The target is a carrier domain-containing protein from Paenibacillus.

Target sequence: MNRTEWTKEHIAGYVQAQIKEQLQLEEDVAPDDELASYGMDSFASMSLVVAFETNFDIVFEDEELLFENFATLQHMVDSICGKLQP

Starting binder sequence: SLREEIRETREELKEFFDRVMSPFADDERVYEEAERIFDEEDRALEAEGLSEAAIEAYAESIALEFVRLAREARRRAA

Folding the sequences together gives this model.
């Protein structure tokens, strides 16, 4: 799979869609919004992790599954970008 | 109450499992491993002296086992 097809904008768009689906939101979240205020919890975060690992063909390390790494949309995008540019 | 929190936690774990494993619904090894994990959950959540913090920590541990199970199922499907 060609990883150079994933732009930061494309990744952000996918992450936005997944957050909206998981939390059943009608509007976009801002990149630095605290997702916990929208109802994000550990279960929702881990569901997103599995979706990201499947879609981007990546695997997060256990220490990367820290809640703070998934507290905002920006954090999630940064984490995915980091795994895609080893 | 503690009983109500345990019930809610079991429901959340079941919903999490269903959501995460739905792409692998016909993978029989997934359900065999899941059965073992759910049996462990039942024993742990029936223990005396549970605190809210312990329930939360245990639920997170079980969710991580399901994440690992999903990774294995994905490798088999690839």
């Amino acid at each position: 799979m060609n990883r150079t097809e994933w732009t930061k904008e494309h990744i952000a768009g996918y992450v936005q869609a997944q957050i909206k689906e998981q939390l059943q939101l009608e509007e976009d979240v801002a990149p630095d919004d605290e997702l916990a205020s929208y109802g994000m919890d550990s279960f929702a975060s881990m569901s997103l992790v599995v979706a990201f690992e499947t879609n981007f063909d990546i695997v997060f390390e256990d220490e990367e599954l820290l809640f703070e790494n998934f507290a905002t949309l920006q954090h999630m995008v940064d984490s995915i970008c980091g795994k895609l540019q080893p | 109450s503690l009983r109500e929190e345990i019930r809610e936690t079991r429901e959340e774990l079941k919903e999490f499992f269903d959501r995460v494993m739905s792409p692998f619904a016909d993978d029989e090894r997934v359900y065999e491993e899941a059965e073992r994990i759910f049996d462990e959950e039942d024993r742990a959540l029936e223990a005396e002296g549970l605190s809210e913090a312990a329930i939360e920590a245990y639920a997170e541990s079980i969710a991580l086992e399901f994440v690992r199970l999903a990774r294995e199922a994905r490798r088999r499907a690839a």

All structures here are computed rather than measured, so every effect on binding is a prediction.

## Mutant 1: F16V, R19H, V67A

In the binder's helix 1, F16 lies against target F43, M46 and S47, and R19 grazes target Q22 and S47. In helix 3, V67 meets target M46 and V50. What do F16V, R19H and V67A do together?

The mutant is expected to be a much weaker binder, so the starting design remains the parent sequence. No reliable bound arrangement emerges. Shrinking two hydrophobic side chains may leave too little buried surface, but the changes cannot be judged separately.

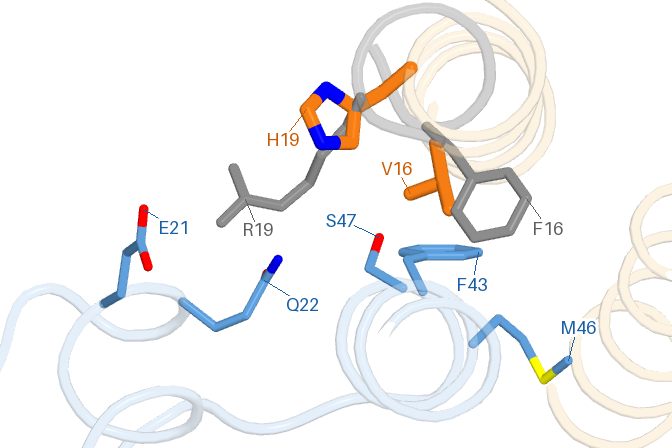
F16V and R19H near target Q22, F43, M46 and S47, with old side chains gray, new ones orange and target residues blue. The close-ups each come from a single predicted structure, whose polar contacts are dashed; some don't hold up in repeat predictions, and the text doesn't count them.

## Mutant 2: V20L, E60Y, R71E

Binder V20 touches target V50, E60 skims target S42 and M46, and R71 forms a salt bridge with target E53 while contacting V59 and the F60 backbone. How does the combination V20L, E60Y and R71E fare?

It ranks far lower than the parent sequence and has no dependable placement on the target. A glutamate near target E53 could be repelled, though either enlarged side chain might also contribute.

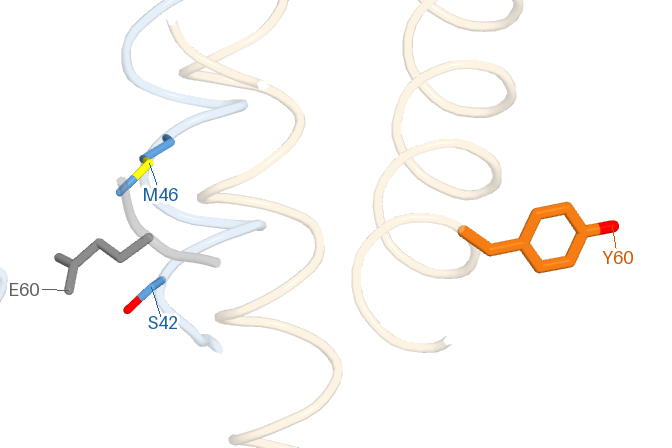
E60Y beside target S42 and M46, overlaid on the parent's pose.

## Mutant 3: F16H

What happens when F16H alone replaces the binder ring resting on target F43, M46 and S47?

The change is predicted to be neutral and is not kept. Histidine only brushes target F43 and S47, and the binder loses its R68 salt bridge to target D62 and its R74 contact with target T54. Binder V20, V67 and A70 gain contacts with target S47, V49 and V50, respectively, which may compensate.

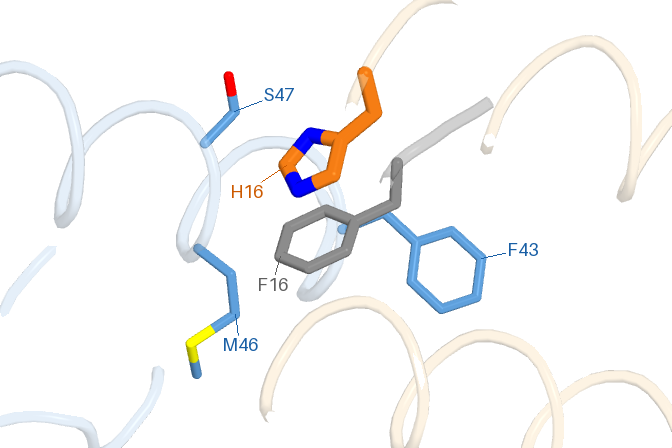
F16H with target F43, M46 and S47.

## Mutant 4: V67S

Binder V67 sits against target M46 and V50. What is the effect of V67S?

This change is computed to be strongly unfavorable, leaving no well-defined complex. A small polar side chain probably covers this hydrophobic patch poorly. The result also makes V67A a plausible contributor in mutant 1.

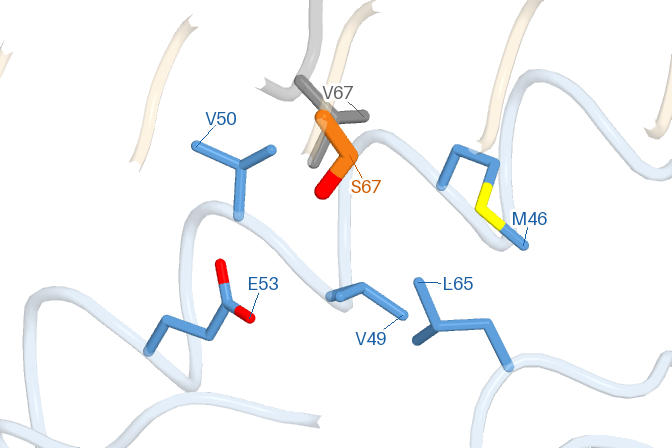
V67S among target M46, V49, V50, E53 and L65.

## Mutant 5: L13Y, E60L, R71K

Binder L13 contacts target F43, E60 lightly touches target S42 and M46, and R71 engages target E53, V59 and F60. Where do L13Y, E60L and R71K leave the design?

A much weaker binder is expected, and its position on the target is uncertain. Lysine preserves the charge at position 71, so that charge alone does not suffice. Tyrosine may fit poorly beside target F43, although no single change is isolated.

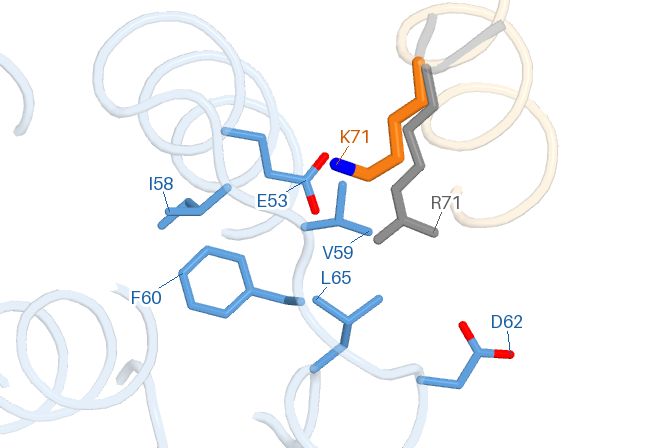
R71K on the parent's pose, near target E53, V59, F60 and D62.

## Mutant 6: R68Y, R71Y, R74N

Along binder helix 3, R68 pairs with target D62, while R71 and R74 pair with target E53 and hydrogen-bond to a neighboring loop's backbone. What follows from R68Y, R71Y and R74N?

Together they are predicted to be highly deleterious, and no binding mode can be assigned with confidence. Removing all these positive charges at once probably spoils the match to an acidic surface, though any one arginine might be dispensable.

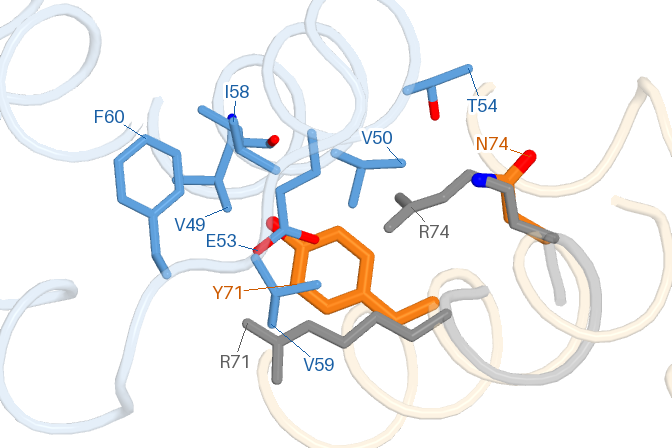
R71Y and R74N superposed on the parent's pose, with target E53, T54, I58, V59 and F60.

## Mutant 7: L64Q

Binder L64, in helix 3, leans on target M46. How does L64Q compare with the parent sequence?

It is expected to reduce affinity sharply. The modeled complex is too uncertain to show new contacts, but a polar amide is likely a poor substitute for leucine against methionine.

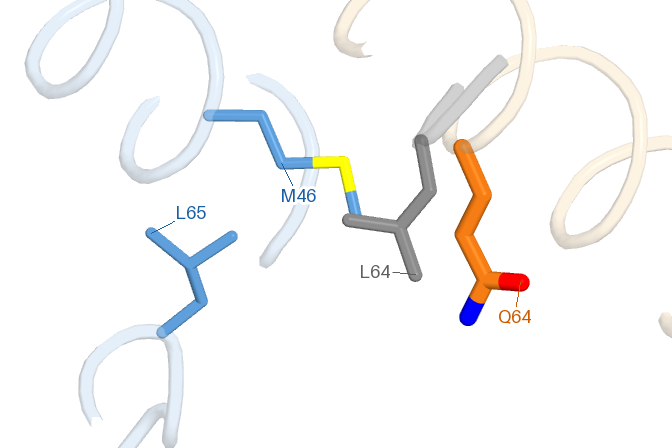
L64Q next to target M46 and L65.

## Mutant 8: A63F

The methyl group of binder A63, in helix 3, meets target F43 and M46. What does A63F do?

The mutant ranks far lower, with no trustworthy docked structure. A broad, rigid ring may be the wrong shape for the space against this target helix.

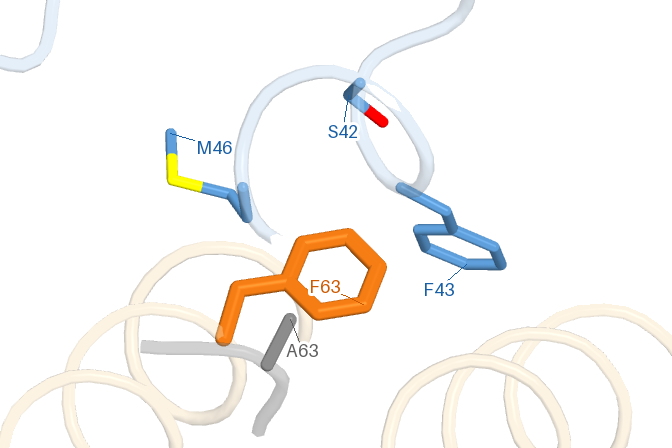
A63F facing target S42, F43 and M46.

## Mutant 9: E12N, R19L, V20S

In binder helix 1, E12 touches target F43 and lies near the like-charged D41, R19 grazes target Q22 and S47, and V20 contacts target V50. What is the net effect of E12N, R19L and V20S?

The set is computed to be very unfavorable, and the binder's placement is unresolved. Putting serine against target V50 may cost more than any relief of repulsion near D41, but R19L could matter too.

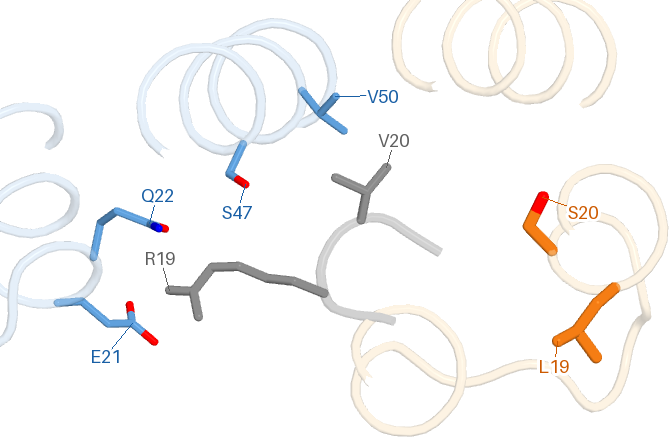
R19L and V20S mapped onto the parent's pose, near target E21, Q22, S47 and V50.

## Mutant 10: A70H

Binder A70, in helix 3, only just reaches target V50. What comes of A70H?

It is expected to enhance affinity, and this mutant becomes the parent sequence. H70 rests against target V50, and binder R74 gains a salt bridge with target D57. Meanwhile, binder A63 loses contact with target M46, and binder V67 with target V50. Histidine's longer reach and the new charge pair plausibly outweigh those losses.

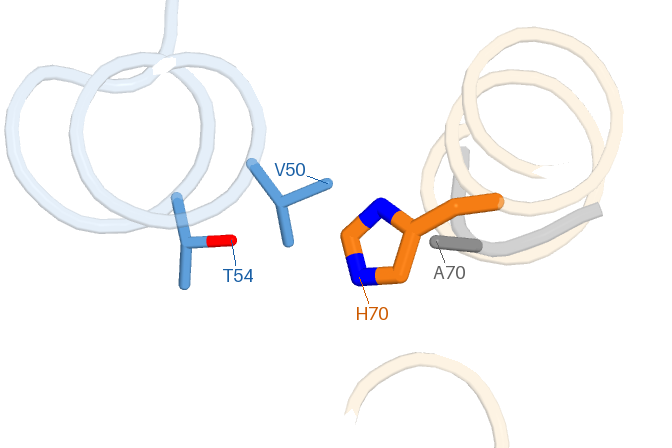
A70H beside target V50 and T54.

## Mutant 11: R68P

Binder R68 forms a salt bridge with target D62. How does the new parent sequence respond to R68P?

The mutant is expected to be a weaker binder. Proline makes no lasting target contact, although binder V67 now reaches target V49. Since mutant 3 loses the same salt bridge with little net effect, proline's tendency to distort a helix may be part of the cost.

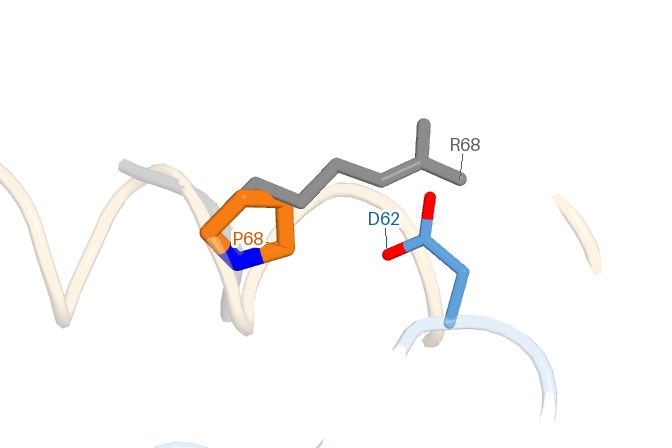
R68P with target D62.

## Mutant 12: L13F

Binder L13 lies against target F43. What if L13F puts an aromatic ring there?

The change is predicted to be deleterious. F13 still contacts target F43, while binder A63 gains target S42 and M46, and binder V67 gains target V49. These contacts do not explain the decline; leucine may simply fit better.

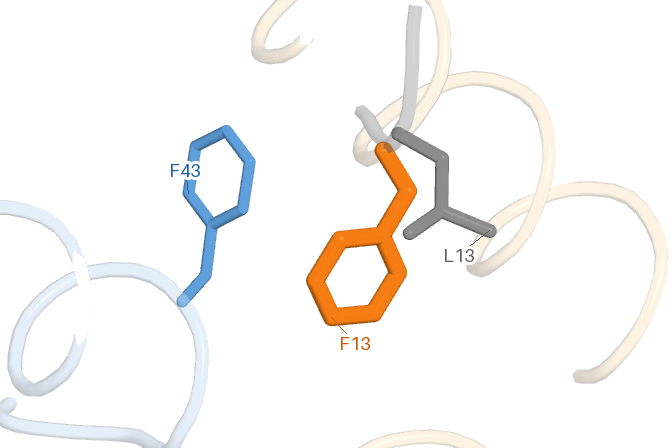
L13F alongside target F43.

## Mutant 13: H70M

Binder H70 covers target V50. Where does H70M rank?

It ranks far lower than the parent sequence and yields no convincing complex. Hydrophobicity alone seems insufficient here, and flexible methionine may fail to reproduce the fit of a compact ring.

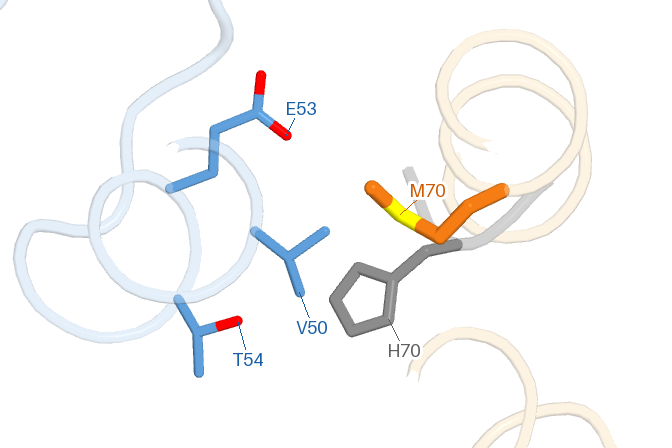
H70M near target V50, E53 and T54.

## Mutant 14: H70E

What if the same binder histidine, which contacts target V50, undergoes H70E instead?

A large reduction in affinity is expected, with the bound geometry left uncertain. Glutamate would bring a negative charge close to the target's nonpolar V50 and acidic E53, a likely mismatch with both.

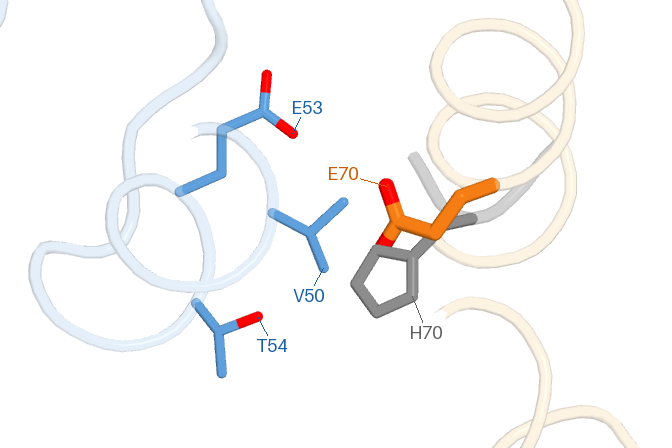
H70E near target V50, E53 and T54.

## Mutant 15: A63L

In the current parent sequence, binder A63 touches only target F43. How does A63L fare?

The mutant is expected to be a much stronger binder, and A63L is carried forward with A70H. L63 spans target S42, F43 and M46. Leucine probably fills space that alanine leaves empty, adapting in a way that phenylalanine cannot, although A63F is tested on a parent without H70.

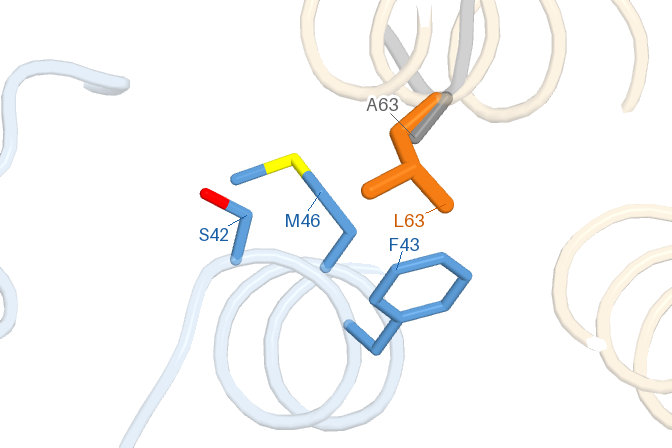
A63L facing target S42, F43 and M46.

## Mutant 16: E12R, V20I, R71Y

Binder E12 contacts target F43, V20 meets target V50, and R71 bridges to target E53 while touching V59 and the F60 backbone. What results from E12R, V20I and R71Y?

The combination is predicted to be beneficial, and all three changes enter the parent sequence. R12 keeps the F43 contact and forms a salt bridge with target D41, while I20 stays on target V50. Y71 retains target V59 but gives up the salt bridge and backbone hydrogen bond. Binder E60 also gains contact with target F67. The charge pairing at D41 is a plausible source of the gain, but no mutant tests it alone.

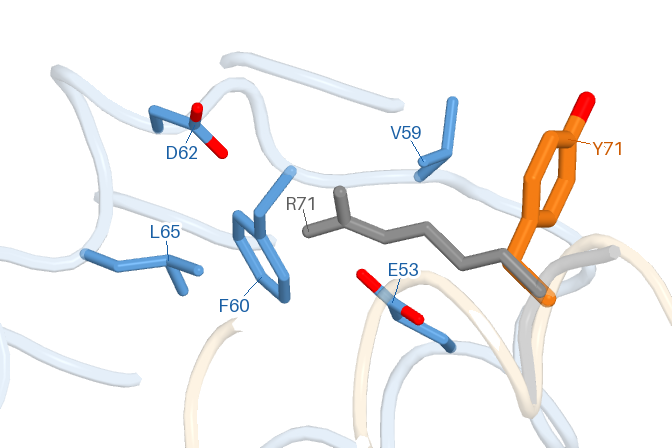
R71Y among target E53, V59, F60, D62 and L65.

## Mutant 17: E60D

Binder E60 now hydrogen-bonds to target S42 and lies against target F67. What does shortening it through E60D do?

The change is predicted to be neutral, and the parent sequence keeps E60. D60 preserves the hydrogen bond but no longer reaches target F67, and binder L64 loses contact with target L65. Those particular packing contacts appear to contribute little.

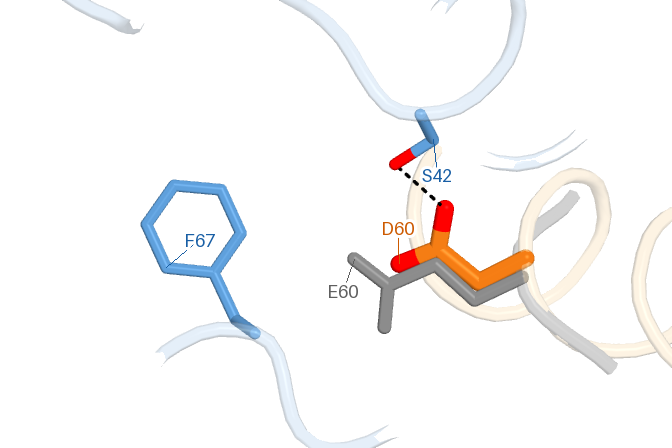
E60D with target S42 and F67.

## The overall best design

Mutant 16 ranks highest and is expected to be a much stronger binder than the starting design. It carries E12R, V20I, A63L, A70H and R71Y, and its interface is modeled with confidence.

Its sequence: SLREEIRETRERLKEFFDRIMSPFADDERVYEEAERIFDEEDRALEAEGLSEAAIEAYAESILLEFVRLHYEARRRAA

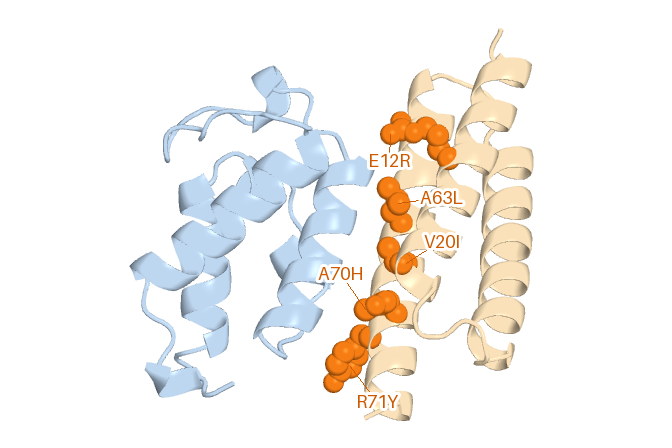
The whole final complex, with the target pale blue, the binder pale orange and side chains that differ from the start as orange spheres.

## What the predictions favor

The predictions favor a hydrophobic center laid across the target helix bearing F43, M46 and V50. In binder helix 3, this means leucines at 63 and 64 and valine at 67, with histidine at 70 reaching target V50. Helix 1 adds leucine at 13, a ring at 16, where phenylalanine and histidine fare alike, and valine or isoleucine at 20.

Around that center, the best design pairs binder R12 with target D41 and binder R74 with target D57, and R74 also hydrogen-bonds to the target backbone at E53 and I58. Binder Y71 covers target V59, binder R19 hydrogen-bonds to target S47, and either acidic residue at binder position 60 can bond to target S42. Support for the choices at 12, 19, 20, 71 and 74 is less direct, because these positions change only in combinations.

The predictions argue against polar replacements such as glutamine at binder position 64 or serine at 67, phenylalanine at 13 or 63, methionine or glutamate at 70, proline at 68, and removing the arginines at 68, 71 and 74 all at once.